Researcher: The target is a bacterial protein annotated as an SgcJ/EcaC family oxidoreductase, and the binder is a 65-residue minibinder.

Target sequence: MSANTDLVDAFVEAWAAKDVERIMGFFAPDAVYTNMPIDPPNEGLEAIRKTIEGFVGMAQRIEFVVKHTTENANGVVMNERIDRFLVGDKWAEAPVMGVFEIEGGRIKAWRDYFDLAAFQASMA

Starting binder: MTEKELLYELFEEDKKDEKEVFESFVKYVREYEGGSLSSSSKEIIKYAEEDLERIFEKFEKDIEK

Here is the predicted structure of the unmutated complex.
């Protein structure tokens, strides 16, 4: 129970550190990471890395402010966050619902639900 | 209490917790948009709700084996 939520908490901390290699270490080799307003899903480590590098590279600071976390008995973790990115001198932020499917101590699937247009507007 | 009955109690507790997360998410999306949901926000909320329902269905199916 707590091992999966501890893993997701550590994942959030890796994002705050902007540590691409640490972030990448959480994924299973065949993981799929989906930002739900954005096609296509990031399938496999190469695509996932490219997307992670994009977010890490654009922001001077990253804060995923976790509001709620829950886990079910099937190894699914859900968290609700406010994801905040410092871009230039402004914090862009958006509410996010994250779904993580965890197998064998690795993220097999990660789906984030958020309004991309609203996030982009917060940067203006 | 049978093993299956215990699993269904856990299922109901997990569903409640997951619904609370989803409802909190919808609340914050509405707040960030000034109290009214855009069409893009409504679409994302619908997909999130569908994902949650699939999570429920999978768990229930696993109980039934």
């Amino acid at each position: 129970m707590s091992a999966n939520t501890d893993l997701v908490d550590a994942f959030v901390e890796a994002w705050a550190a902007k540590d691409v290699e640490r972030i990448m270490g959480f994924f299973a080799p065949d993981a799929v990471y989906t930002n739900m307003p954005i096609d296509p899903p990031n399938e496999g480590l190469e695509a996932i890395r490219k997307t992670i590098e994009g977010f890490v590279g654009m922001a001077q600071r990253i804060e995923f402010v976790v509001k709620h976390t829950t886990e079910n008995a099937n190894g699914v973790v859900m968290n609700e966050r406010i994801d905040r990115f410092l871009v230039g001198d402004k914090w862009a932020e958006a509410p996010v619902m994250g779904v993580f499917e965890i197998e064998g101590g690795r993220i097999k699937a990660w789906r984030d639900y958020f309004d991309l247009a609203a996030f982009q507007a917060s940067m203006a | 209490m049978t093993e299956k009955e215990l699993l269904y109690e856990l299922f109901e507790e997990d569903k409640k917790d997951e619904k609370e997360v989803f409802e909190s998410f919808v609340k914050y999306v509405r707040e960030y948009e000034g109290g009214s949901l855009s069409s893009s926000s409504k679409e994302i909320i619908k997909y999130a709700e569908e994902d949650l329902e699939r999570i429920f269905e999978k768990f229930e199916k696993d109980i039934e084996k």

Where does the binder sit?

Modeller: Its two helices lie across the target's strands, which expose the nonpolar V76, M78, P95 and M97 alongside Y113. Around these are polar residues such as N72, N74, E80, R111 and D115. The structures and the changes in binding are all computed; none comes from a measurement. Each mutant is compared with the reference, the best design up to that point.

Researcher: What happens with Y32->F and A48->E in the binder?

Modeller: Expected affinity falls sharply, and the mutant has no reliable placement on the target. In the reference, Y32 hydrogen-bonds to the target's E93, and A48 rests against its M97 and Y113. Phenylalanine lacks the hydroxyl, while glutamate brings charge to a largely nonpolar spot. Either could be responsible.

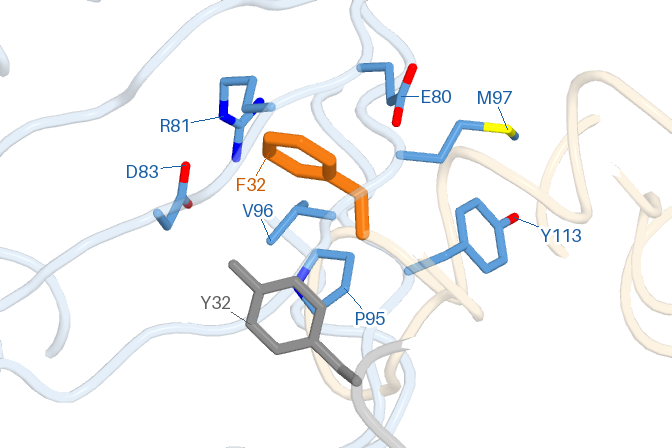
Y32->F overlaid on the reference pose near target E80, P95 and Y113, with the old side chain gray, the new one orange and target residues blue. Each close-up shows one of several predicted models, with close polar atoms joined by dashes; some don't hold up in repeat predictions, and the text doesn't count them.

Researcher: What about D14->Y with S41->N?

Modeller: The pair is expected to reduce affinity greatly, and leaves the binding pose uncertain. Binder D14 hydrogen-bonds to the backbone of target A73, and binder S41 to target D115. Larger side chains may not fit these close polar contacts, but their effects cannot be separated.

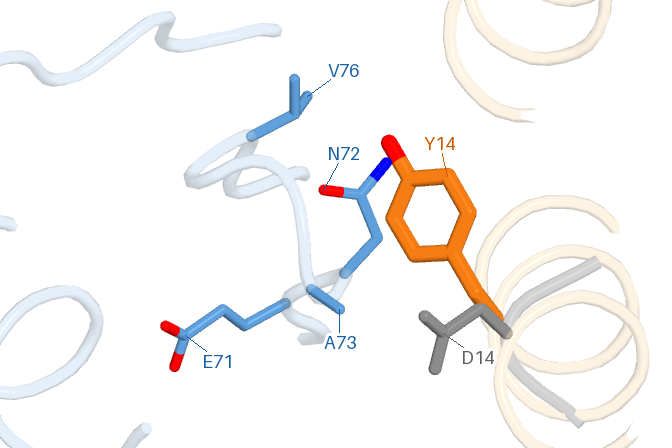
D14->Y overlaid on the reference pose, with target E71, N72, A73 and V76.

Researcher: And K58->L with D62->M?

Modeller: A large loss of affinity is predicted, with no dependable pose. Binder K58 only grazes the target's N74, whereas D62 hydrogen-bonds to it. Methionine is a poor substitute in such a bond, which makes it the likelier cause, though both changed together.

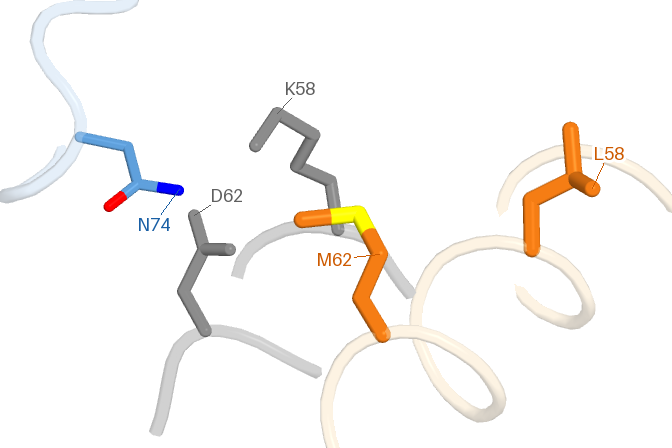
K58->L and D62->M overlaid on the reference pose, beside target N74.

Researcher: How does E33->D with A48->L fare?

Modeller: It is expected to reduce affinity. Binder residue 33 stays negative and near the target's negative D115, and L48 meets target M97 and Y113 as alanine did. Elsewhere, binder V21 shifts its contacts and E18 loses its hydrogen bond to target N72. Leucine's bulk may nudge the helices out of place.

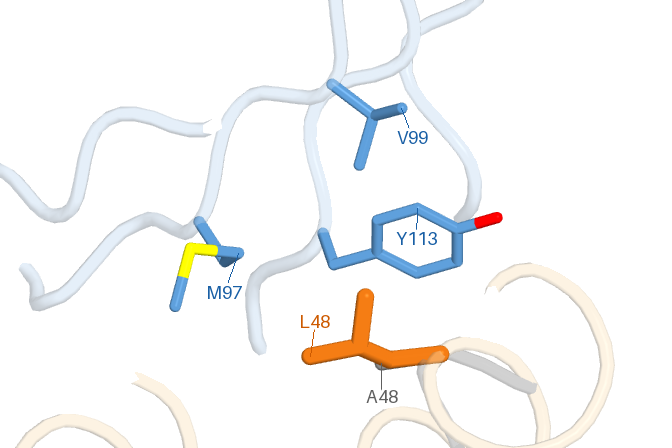
A48->L with target M97, V99 and Y113.

Researcher: What follows from F22->Y and I44->N?

Modeller: Predicted affinity drops steeply, and the binder adopts a different pose. Its residue 22 moves from target M97 to M78. Binder I44 nestles among target M36, P37, Y113 and F114, whereas N44 keeps only M36 of these, hydrogen-bonding to its backbone and to target D39. Both mutations add polarity at nonpolar contacts, which may unseat the original arrangement.

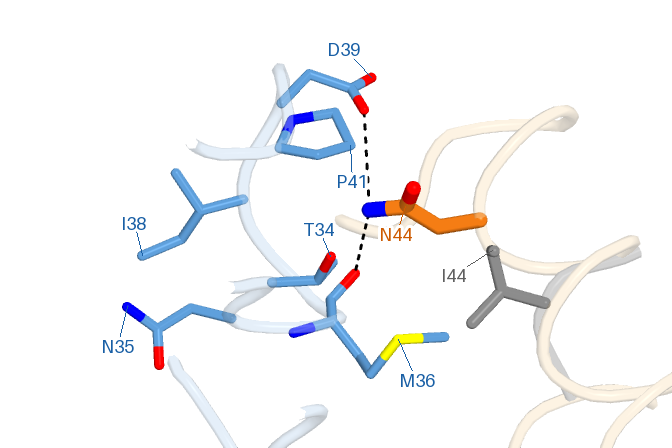
I44->N near target N35, M36 and D39, with the old binder overlaid on the new pose.

Researcher: What does E18->F do?

Modeller: It is expected to enhance affinity, and this mutant becomes the reference. The glutamate hydrogen-bonds to target N72 and touches M78. Phenylalanine gives up that bond but spreads across target T70, E71, N72, V76 and M78, while binder I55 gains contact with V76. Covering this partly nonpolar patch seems worth more than the hydrogen bond.

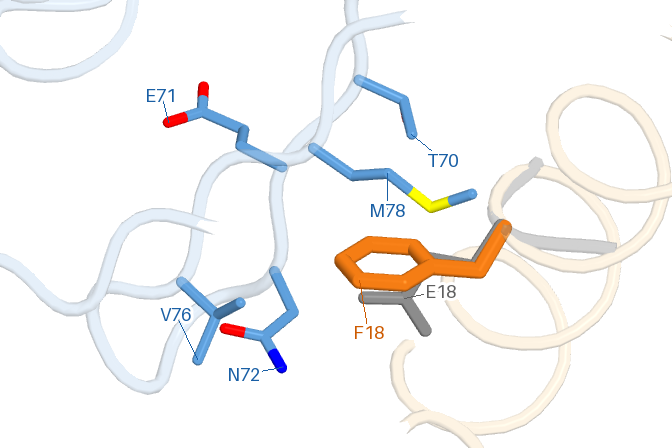
E18->F with target T70, E71, N72, V76 and M78.

Researcher: And its neighbour, D17->N?

Modeller: Predicted affinity is essentially unchanged, so D17 stays. The aspartate leans on the target's T70, and asparagine only brushes it. Neither that contact nor the charge appears to matter much.

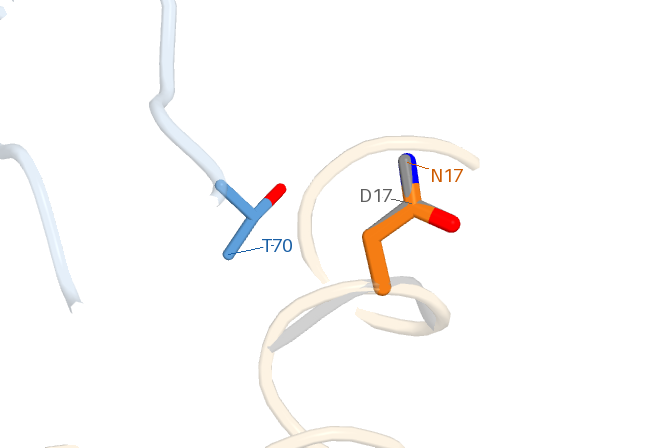
D17->N beside target T70.

Researcher: What comes of F18->R with Y28->L?

Modeller: Together they are expected to reduce affinity substantially. Of the patch under F18, arginine retains only target M78. Binder L28 keeps target E80 and P95 but trades K67 for I82. The lost coverage at position 18 is a plausible cause, although leucine may contribute.

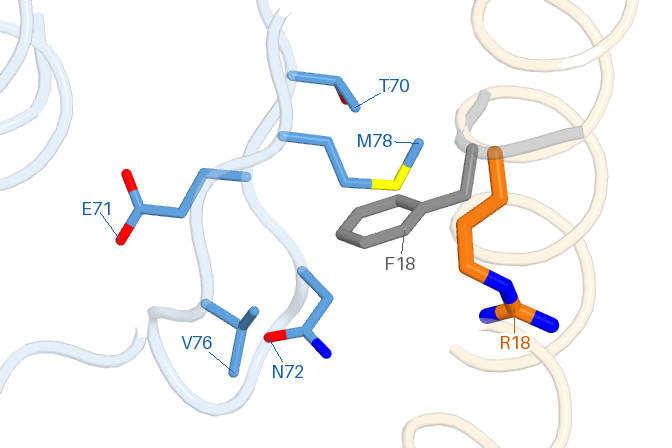
F18->R with target T70, E71, N72, V76 and M78.

Researcher: What about K58->L alone?

Modeller: No appreciable change in affinity is expected, and the reference keeps K58. Leucine, like lysine, hardly reaches the target's N74. This points to D62->M in the earlier pair, with the caveat that the reference has since acquired F18.

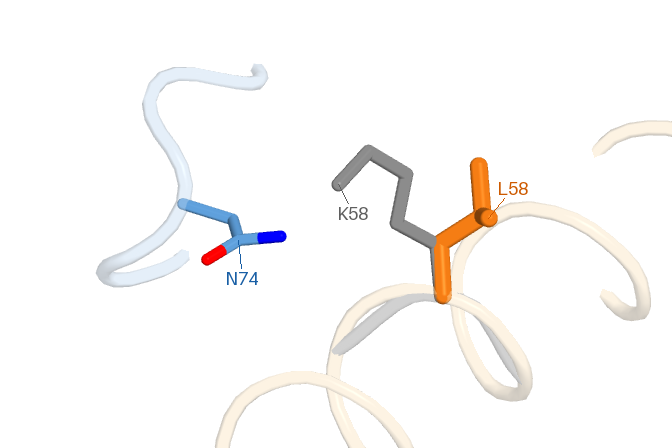
K58->L beside target N74.

Researcher: How about F18->D with I55->T?

Modeller: The prediction is for much weaker affinity, and no trustworthy pose emerges. Binder F18 and I55 both contact the target's V76. A short charged residue and a small polar one would probably leave that area poorly covered, though the share of each is unknown.

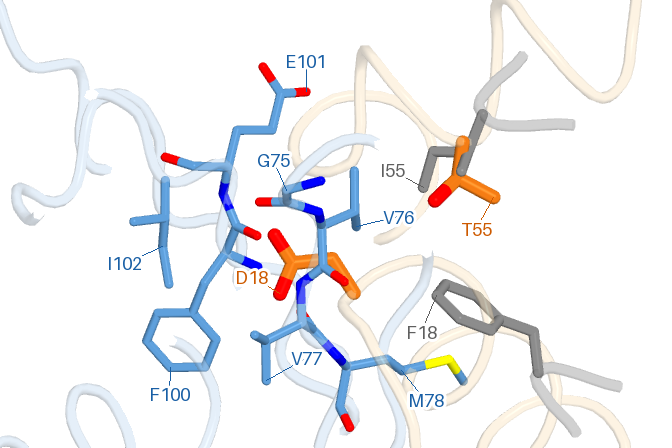
F18->D and I55->T overlaid on the reference pose, near target V76, V77 and M78.

Researcher: What is the effect of A48->W?

Modeller: It is expected to reduce affinity severely. Tryptophan keeps alanine's contacts with target M97 and Y113 and adds M78, but binder F22 loses target M97, D17 loses T70 and V21 loses H68. The large ring seems to crowd the first helix. The mutants carrying glutamate or leucine here also fit a preference for something small.

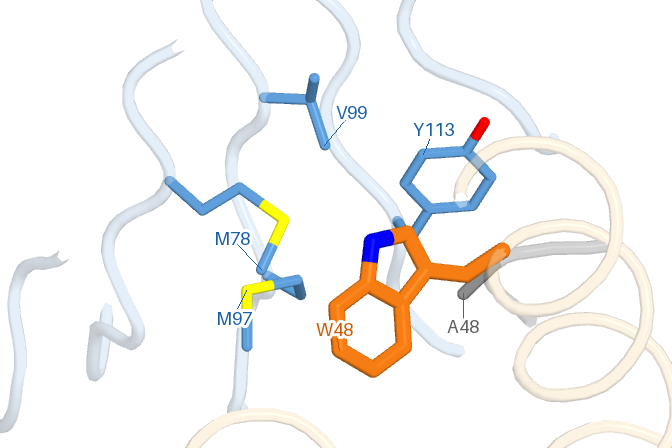
A48->W with target M78, M97, V99 and Y113.

Researcher: And V29->L with F59->Q?

Modeller: This pair is expected to enhance affinity, and both mutations join F18 in the new reference. Binder L29 sits against target P95, as valine did. Q59 gives up phenylalanine's contact with target A73 but still touches N72 and N74, now hydrogen-bonding to N72. Binder Y32 also switches its hydrogen bond to the backbone of target E93. Glutamine may suit the asparagine-rich edge, but the gain belongs to the pair.

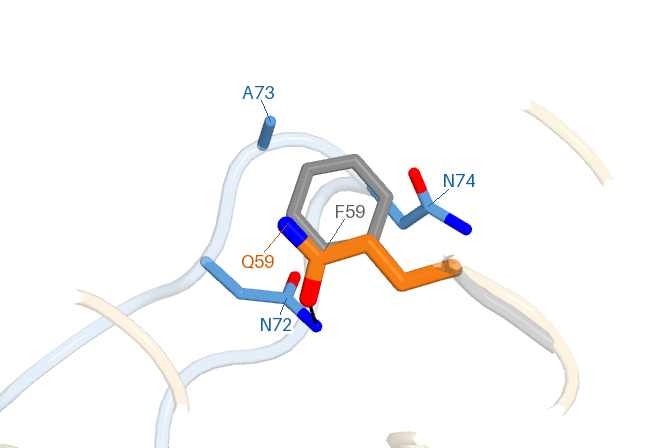
F59->Q with target N72, A73 and N74.

Researcher: What happens with F25->M and the reversal Q59->F?

Modeller: Affinity is predicted to decline. Binder F25 spans target E80, P95, V96, M97 and Y113, while methionine reaches only E80 and M97. Restoring F59 also removes the hydrogen bond to target N72, so either loss could matter.

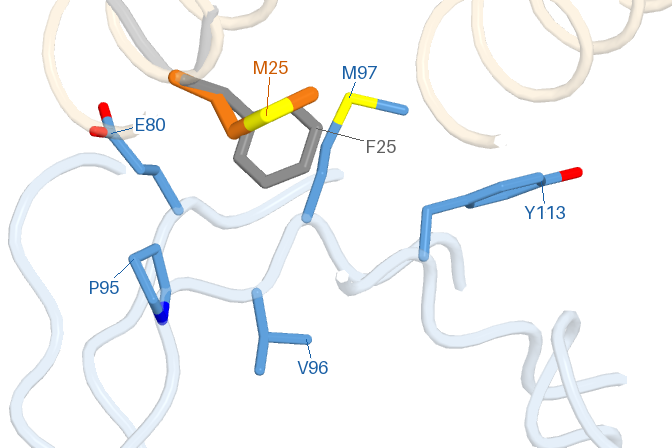
F25->M with target E80, P95, V96, M97 and Y113.

Researcher: How does I55->F compare?

Modeller: It is expected to reduce affinity. Phenylalanine keeps isoleucine's contact with target V76 and adds V99, so the contacts do not explain the loss. The rigid ring may simply fit less comfortably.

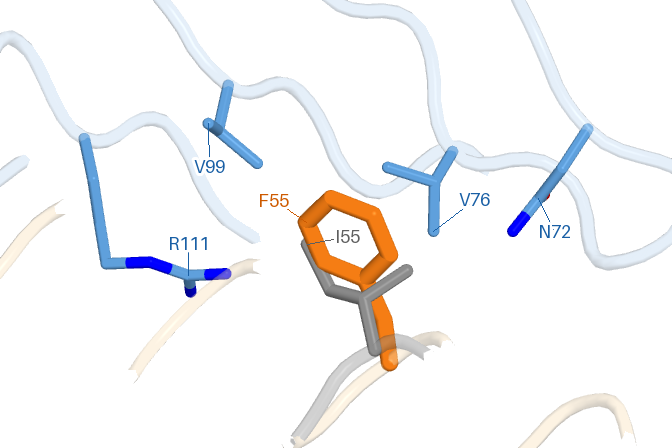
I55->F with target N72, V76, V99 and R111.

Researcher: And F25->M by itself?

Modeller: Expected affinity goes down here too. Methionine again loses target P95, V96 and Y113, suggesting that the broad aromatic ring bridges these strands better than a slender chain. This mutation could account for the earlier pair's decline, so that pair does not establish the value of Q59.

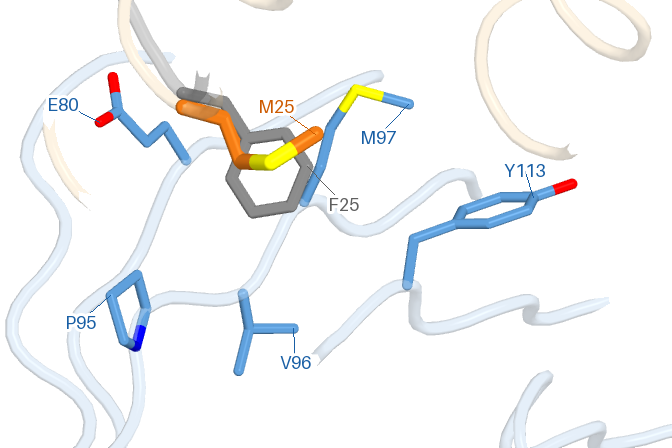
F25->M alone, with target E80, P95, V96, M97 and Y113.

Researcher: What does Y28->E do?

Modeller: It leaves predicted affinity about level and is not carried forward. Tyrosine lies against target K67, I82 and P95. Glutamate keeps P95 and forms a salt bridge with K67, but sits near the target's negative E80. Attraction and repulsion may roughly cancel. This tolerance adds some weight to R18 as the cause of the loss with F18->R and Y28->L.

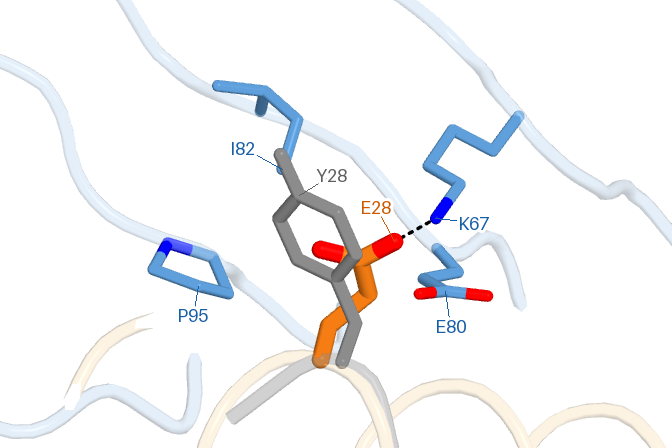
Y28->E with target K67, E80, I82 and P95.

Researcher: What about Y32->R?

Modeller: Affinity is expected to hold steady, so Y32 remains. Arginine preserves the contacts with target E93 and P95, replacing a hydrogen bond to the E93 backbone with a salt bridge to its side chain. One polar interaction appears to stand in for the other.

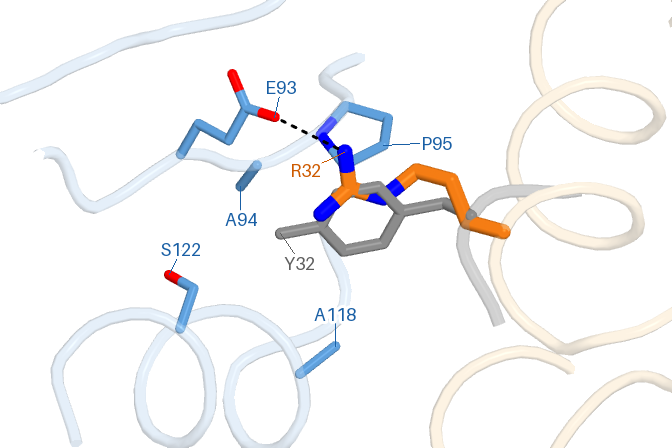
Y32->R with target E93, A94, P95, A118 and S122.

Researcher: And F18->M?

Modeller: Little difference in affinity is predicted, and F18 is retained. Methionine covers the same target residues: T70, E71, N72, V76 and M78. Unlike position 25, this one seems to want nonpolar bulk without needing a ring.

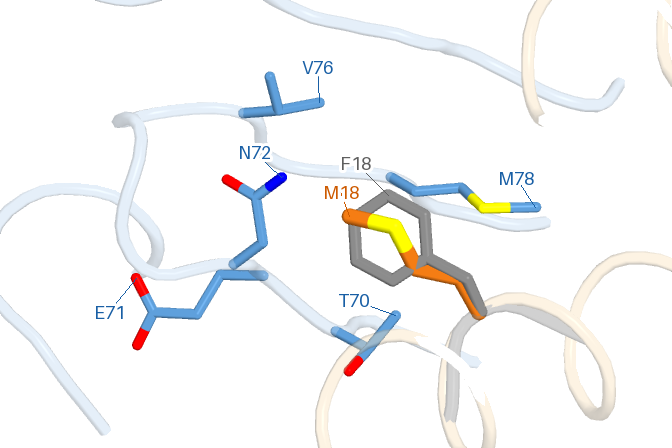
F18->M with target T70, E71, N72, V76 and M78.

Researcher: Which design comes out best overall?

Modeller: The one carrying E18->F, V29->L and F59->Q. It is expected to have higher affinity than the starting binder, and its interface is modelled with confidence.

Final binder: MTEKELLYELFEEDKKDFKEVFESFVKYLREYEGGSLSSSSKEIIKYAEEDLERIFEKQEKDIEK

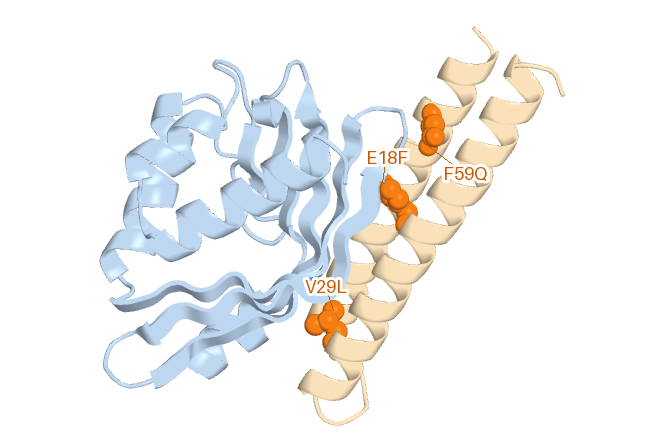
The final complex, with the target pale blue, the binder pale orange and side chains that differ from the start as orange spheres.

Researcher: So what does this target want from a binder?

Modeller: The predictions favor a closely fitted nonpolar core. Binder position 18 does best with phenylalanine or methionine over target V76 and M78, and position 25 with phenylalanine across P95, M97 and Y113. Alanine suits binder position 48, and isoleucine suits 55. On evidence from paired mutations only, binder F22 and I44 are worth keeping nonpolar, and L29 with Q59 is favored.

Around that core, the predictions favor retaining the binder's hydrogen bonds from D14 to target A73, S41 to D115 and D62 to N74, though none is tested alone. Binder positions 17, 28, 32 and 58 each tolerate a substitution. The changes to avoid are extra bulk at 48 or 55, trading the ring at 25 for methionine, and probably charge or polarity in the core. A side chain that reaches more of the target does not necessarily fit it better.